Scientist: The target is an ATP-binding protein from the Terrabacteria group, or possibly one domain of it: MTTEASRMTRGKGPRVVVVGPCASGKTTLVENLKSVGVDARVSGQEHSAIRNLWQRLEPDVLIALDLDLETLRERRYPTWSAGLYDVQHRRLEEAFEAADVTIDTSETPEEDVLEVALAVIAHYRASSE

The starting binder is a nanobody: QVKLEESGGGSVQAGGSLRLSCAASGHSILDKSVGWFRQVPGKEREGVARIIVILSKTWYADSVRDRFTISQDNAKNTVYLQMNSLKLEDTAIYYCTLGDVSLGPGPSIGEVWGQGTQVTVSS

Predicted starting complex, target first:
């Protein structure tokens, strides 16, 4: 039962789900959030034709990471086609619309991505009290 | 639908001050990057200031550092640009923009833009 009492016992923080295309840094952010005690999960939404697969993880906070095609190619997949990039973004469309924040990781260092994520989580906690 | 409305522009003598407002409707500014750009007609847009609202973290172009201050009023869903010690070269059309959070060096270019407000500085 998810009631007022349930909200009062969330001392550790919300369920955080991270989405984004390949090479956007989802795994790194989740590992960093876990290291400070946050219940964080990666969603494989970019690989799913089921547009709302991310909802099965029951996020309290949804964080979207994005990057441009040039950065994706520089980071990991030099020959990634524009078509595959577009397919992943279409798969992510509902998640991006629902996200509590979208962070452009093309020019945002990992520590700054974490800083934004923690601020969003803190805002959620304050609003839930 | 997200909309931005700039206001507060006008004419002022050099050394004077103006405060620009960028009011957002249709979406909260809290999870966004809000930036100010300016453009002299016929020239490229120039980034002036930016704020990452949830962090209250600011950036300023060197040409305006220490003279301009960007700030926010989350209750009014509005970002401000306080412009002090105005110079003739500050004459431009000023635009606000709203987009995804980006913490890279320099200004943030957003997806949503206002219509602009004219600032004219005279001697």

Where do they meet?

Colleague: Numbering each chain sequentially, the binder's CDR1 and CDR2 loops lie against a target helix bearing Glu115, Val116, Ala119, Val120 and His123. CDR3 pairs with a target strand at Thr102 and Asp104 and reaches the loop beyond. All structures and binding changes here are computed predictions, not measurements.

Scientist: What does binder Asp100 to Gly do to affinity?

Colleague: It sharply reduces predicted affinity. This CDR3 aspartate rests against target Thr102, near the like charge of target Asp66. With glycine, no reliable bound arrangement emerges. Extra loop flexibility may outweigh any relief from repulsion.

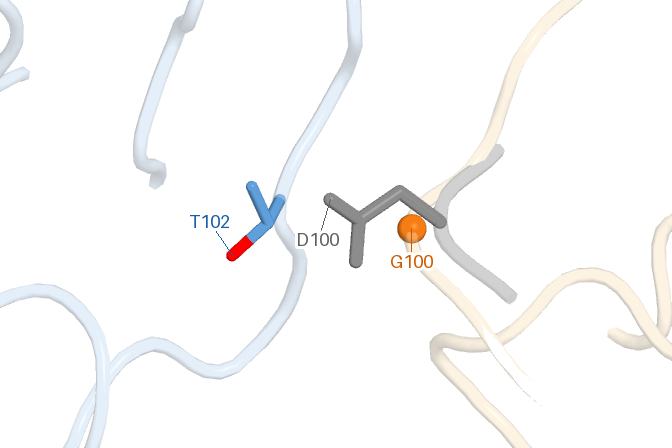
Binder Asp100 to Gly beside target Thr102, with the old side chain gray, the new residue orange and the target blue. The close-ups each come from a single predicted structure, whose polar contacts are dashed; the text follows the consensus of the predictions, so the two can differ.

Scientist: If the binder acquires Lys57 to Asn, which way does binding move?

Colleague: Far downward, in the prediction. Lys57 in CDR2 forms a salt bridge with target Glu115, which the shorter, neutral asparagine cannot replace. That may be why the variant cannot be placed with confidence.

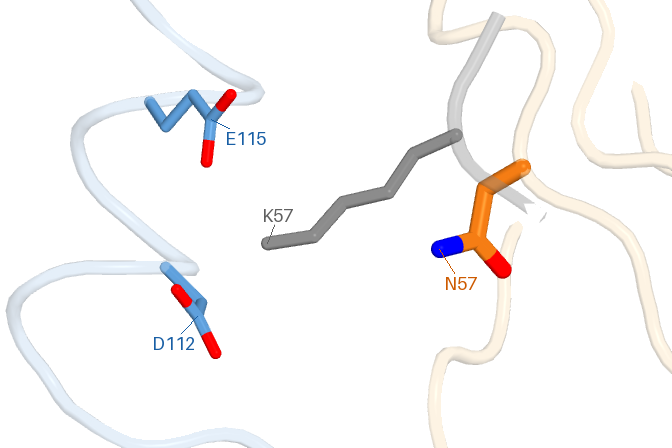
Binder Lys57 to Asn, with target Asp112 and Glu115.

Scientist: Would the binder lose grip with Leu103 to Ile?

Colleague: No, its modelled grip tightens, and this becomes the working design. The CDR3 residue keeps its backbone hydrogen bond to target Thr108 and its packing against target Thr108 and Asp112. Isoleucine also reaches target Val116, a hydrophobic contact that may help in this setting.

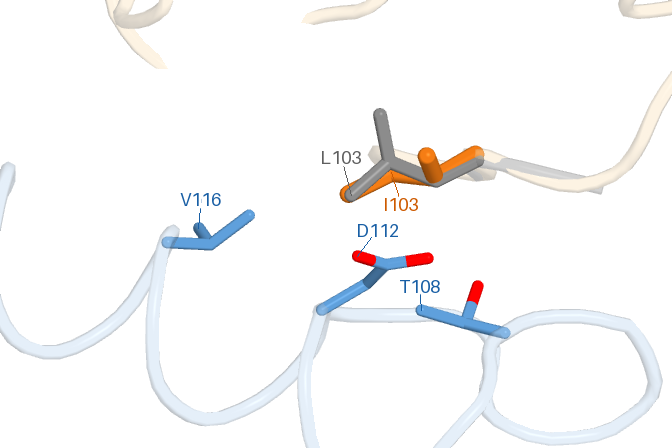
Binder Leu103 to Ile, with target Thr108, Asp112 and Val116.

Scientist: How does binder Leu55 to Ile affect affinity?

Colleague: Predicted affinity falls steeply. Both side chains sit against target Glu115 and Val116 from CDR2, while binder Asp100 moves away from target Asp66. These contacts do not explain the loss.

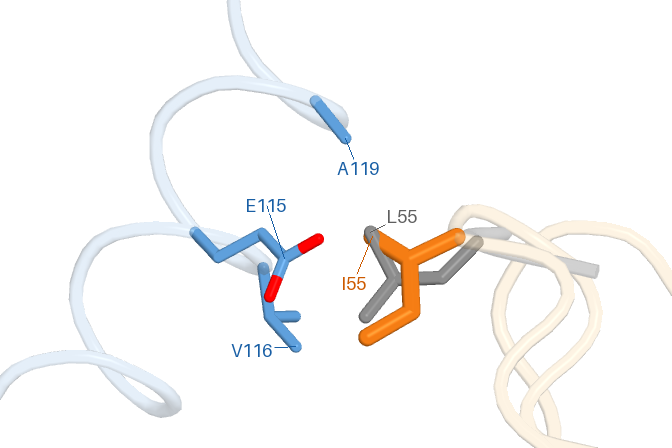
Binder Leu55 to Ile, with target Glu115, Val116 and Ala119.

Scientist: And where would binding go with Leu55 to Arg?

Colleague: It is expected to drop a long way. Leucine's fit against target Glu115 and Val116 gives way to an uncertain placement of the binder. Arginine could in principle pair with the glutamate, but its long, charged side chain probably suits the valine poorly.

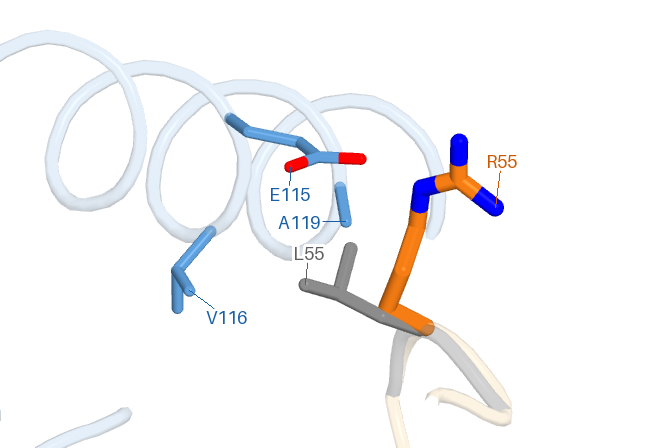
Binder Leu55 to Arg, laid onto the earlier design's pose, with target Glu115, Val116 and Ala119.

Scientist: Does Ser102 to Thr loosen the binder's hold?

Colleague: Yes, its predicted hold loosens greatly. This CDR3 serine grazes target Asp104, Glu107 and Thr108, whereas threonine brushes only Asp104. Binder Val101 also loses contact with target Ile103, and binder Ile103 loses its backbone hydrogen bond to target Thr108. The added methyl group may displace the loop.

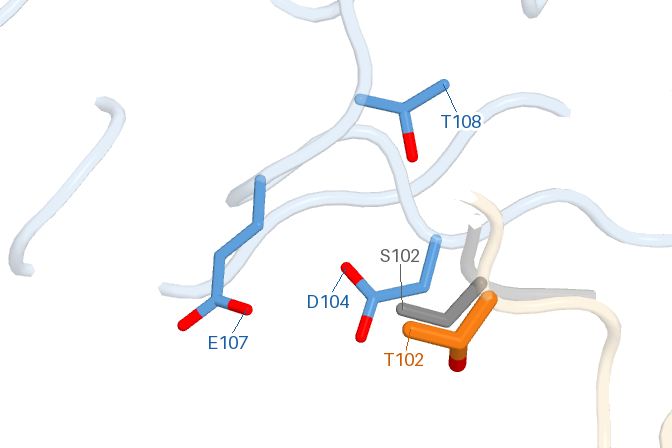
Binder Ser102 to Thr, with target Asp104, Glu107 and Thr108.

Scientist: What happens to affinity with binder Asp31 to Lys?

Colleague: Computed affinity rises greatly, and the substitution joins the working design. Either residue at this CDR1 position lies against target Val101, so that contact does not explain it. Swapping negative charge for positive plausibly suits an acidic surface that includes target Asp100.

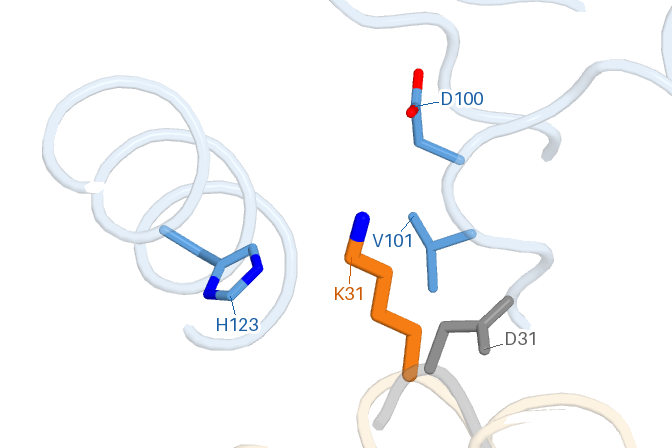
Binder Asp31 to Lys, with target Asp100, Val101 and His123.

Scientist: Suppose the working design takes Asp100 to Pro. Which way does binding move?

Colleague: Upward, by prediction, so proline is carried forward. It keeps the contact with target Thr102 and removes the negative charge near target Asp66. Elsewhere, binder Ile109 gains contact with target Asp68, while binder Gly104 loses its backbone hydrogen bond with target Glu107. Unlike glycine, proline may relieve repulsion while keeping the loop firm.

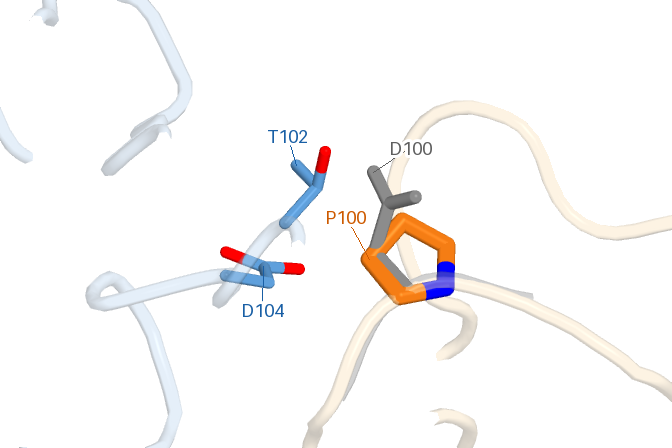
Binder Asp100 to Pro, with target Thr102 and Asp104.

Scientist: Would Leu30 to Ile cost the binder grip?

Colleague: Yes, its modelled grip loosens. Leucine in CDR1 leans on target His123, which isoleucine hardly reaches, and binder Ile109 leaves target Asp68. Branching nearer the backbone may fit the histidine ring less well.

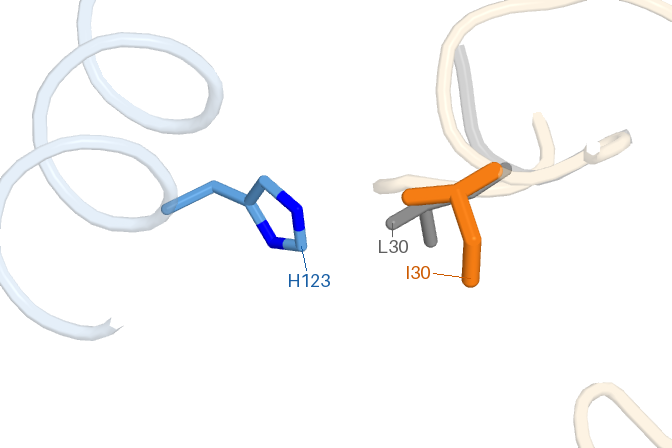
Binder Leu30 to Ile, with target His123.

Scientist: What does binder Gly106 to Tyr do to affinity?

Colleague: It leaves predicted affinity about the same, so glycine stays. In CDR3, a backbone hydrogen bond to target Glu107 is traded for packing against that residue, and binder Ile109 loses target Asp68. The gain and losses may roughly cancel.

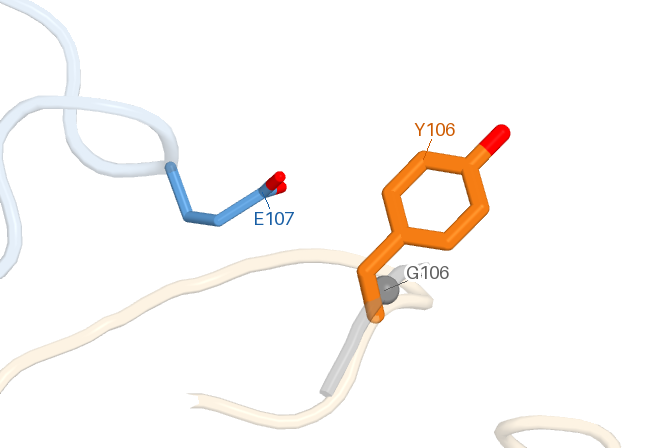
Binder Gly106 to Tyr, with target Glu107.

Scientist: If the working design reverts, Ile103 to Leu, where does binding go?

Colleague: Probably nowhere; the prediction stays about flat, and isoleucine is retained. Either residue now makes a backbone hydrogen bond with target Glu107, though with leucine binder Ile109 loses target Asp68. Isoleucine's earlier advantage seems to depend on the surrounding sequence.

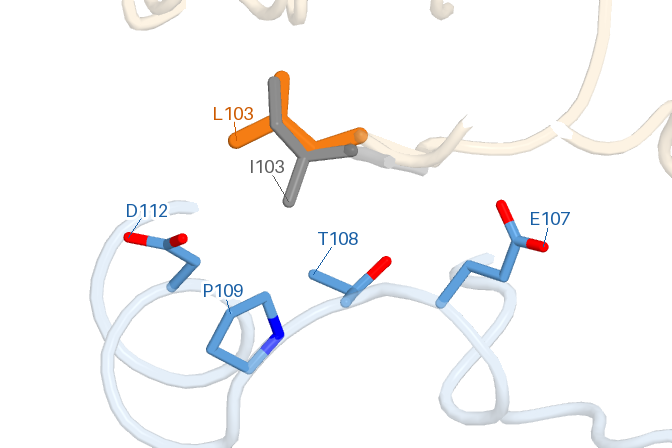
Binder Ile103 to Leu, with target Glu107, Thr108, Pro109 and Asp112.

Scientist: Would the binder's hold weaken with Ser108 to Gly?

Colleague: Yes, a large weakening is predicted. This CDR3 serine only skims target Asp104, and glycine has no consistent contact. Binder Lys57 shifts from target Asp112 to Glu115, and binder Ile103 gains packing against target Thr108 and Asp112. However, binder Val101 loses its backbone hydrogen bond to target Thr108, and binder Ile109 leaves target Asp68. Serine may therefore support the loop's shape.

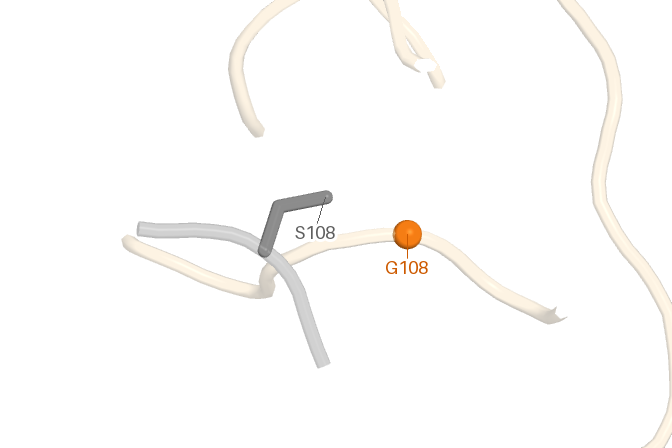
Binder Ser108 to Gly, with the old binder laid onto the new pose and no target residue close enough to draw.

Scientist: How does affinity respond to binder Leu30 to His?

Colleague: Computed affinity drops sharply. Histidine still meets target His123, but binder Val101 loses its hydrogen bond to target Thr108, and binder Ile109 loses target Asp68. Together with the isoleucine result, this suggests that both leucine's shape and its nonpolar character matter.

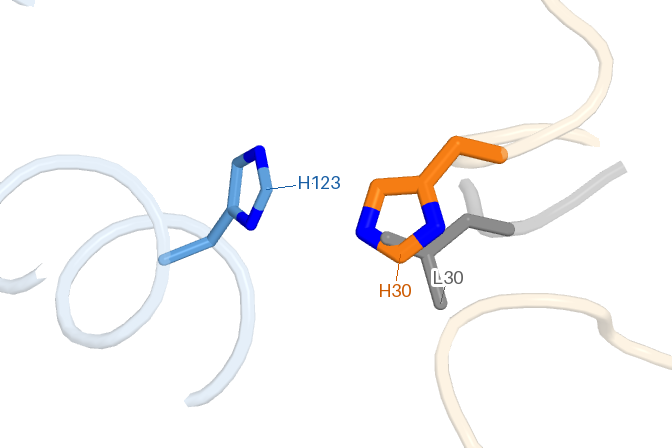
Binder Leu30 to His, with target His123.

Scientist: Which direction would binding take with binder Ile54 to Leu?

Colleague: Steeply downward, as modelled. Both residues contact target Ala119 and Val120 from CDR2. Binder Lys57 gains a salt bridge with target Glu115, and binder Ser102 a hydrogen bond to target Glu107, but the same binder Val101 and Ile109 contacts vanish as in the previous round. Altered branching may shift how the whole binder sits.

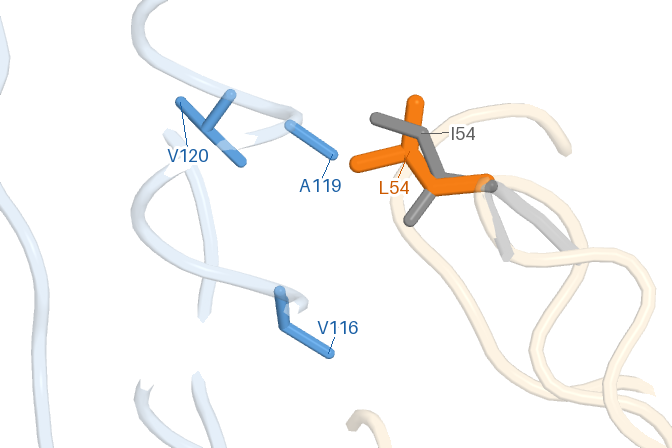
Binder Ile54 to Leu, with target Val116, Ala119 and Val120.

Scientist: Would the present working design lose grip with Leu55 to Ile?

Colleague: No, its predicted grip is about unchanged, and leucine stays. Packing against target Glu115 and Val116 persists. The same substitution is costly in the design lacking binder Lys31 and Pro100, so tolerance here appears to depend on context.

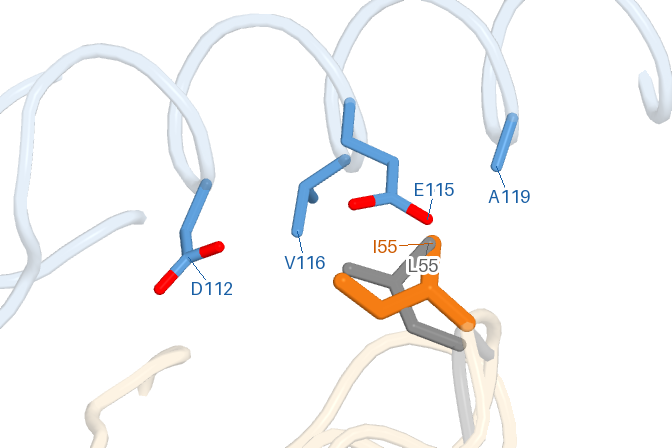
Binder Leu55 to Ile, with target Asp112, Glu115, Val116 and Ala119.

Scientist: What does binder Gly106 to His do to affinity?

Colleague: Expected affinity hardly changes, so glycine is kept. Like tyrosine, histidine rests against target Glu107 in place of the backbone hydrogen bond, and binder Ile109 loses target Asp68. There seems to be room for a ring, without a net benefit.

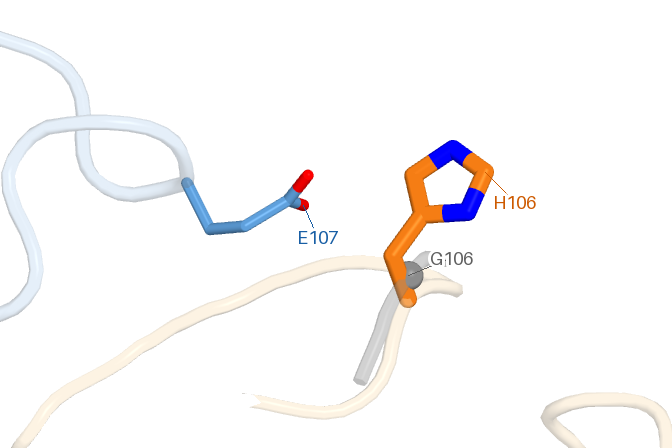
Binder Gly106 to His, with target Glu107.

Scientist: Which design comes out best overall?

Colleague: The one combining Asp31 to Lys, Asp100 to Pro and Leu103 to Ile. It has a confidently modelled interface and is predicted to bind far better than the start: QVKLEESGGGSVQAGGSLRLSCAASGHSILKKSVGWFRQVPGKEREGVARIIVILSKTWYADSVRDRFTISQDNAKNTVYLQMNSLKLEDTAIYYCTLGPVSIGPGPSIGEVWGQGTQVTVSS

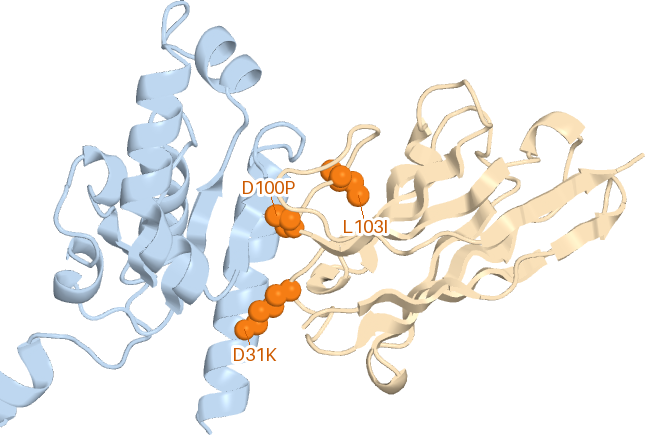
The whole final complex, with the target pale blue, the binder pale orange and the changed side chains of binder Lys31, Pro100 and Ile103 as orange spheres.

Scientist: So what does this target want from a binder?

Colleague: Along the helix, the predictions favor nonpolar side chains of particular shapes: binder Leu30 against target His123, binder Ile54 against target Ala119 and Val120, and binder Leu55 against target Glu115 and Val116. They also favor lysines at binder positions 31 and 57. In the final design, the first lies against target Val101, Val120 and His123, and the second forms a salt bridge with target Asp112.

In CDR3, they favor an uncharged, rigid Pro100 beside binder Val101, whose backbone pairs with target Thr102 and Asp104. Binder position 103 accepts isoleucine or leucine in the final setting, and 106 accepts glycine, tyrosine or histidine. Binder Ile109's contact with target Asp68 appears dispensable.

On the binder, the predictions argue against aspartate at 31 or 100, glycine at 100 or in place of Ser108, arginine at 55, asparagine at 57 and histidine at 30. Even conservative substitutions at 30, 54 and 102 are disfavored, so shape appears to matter alongside chemical class.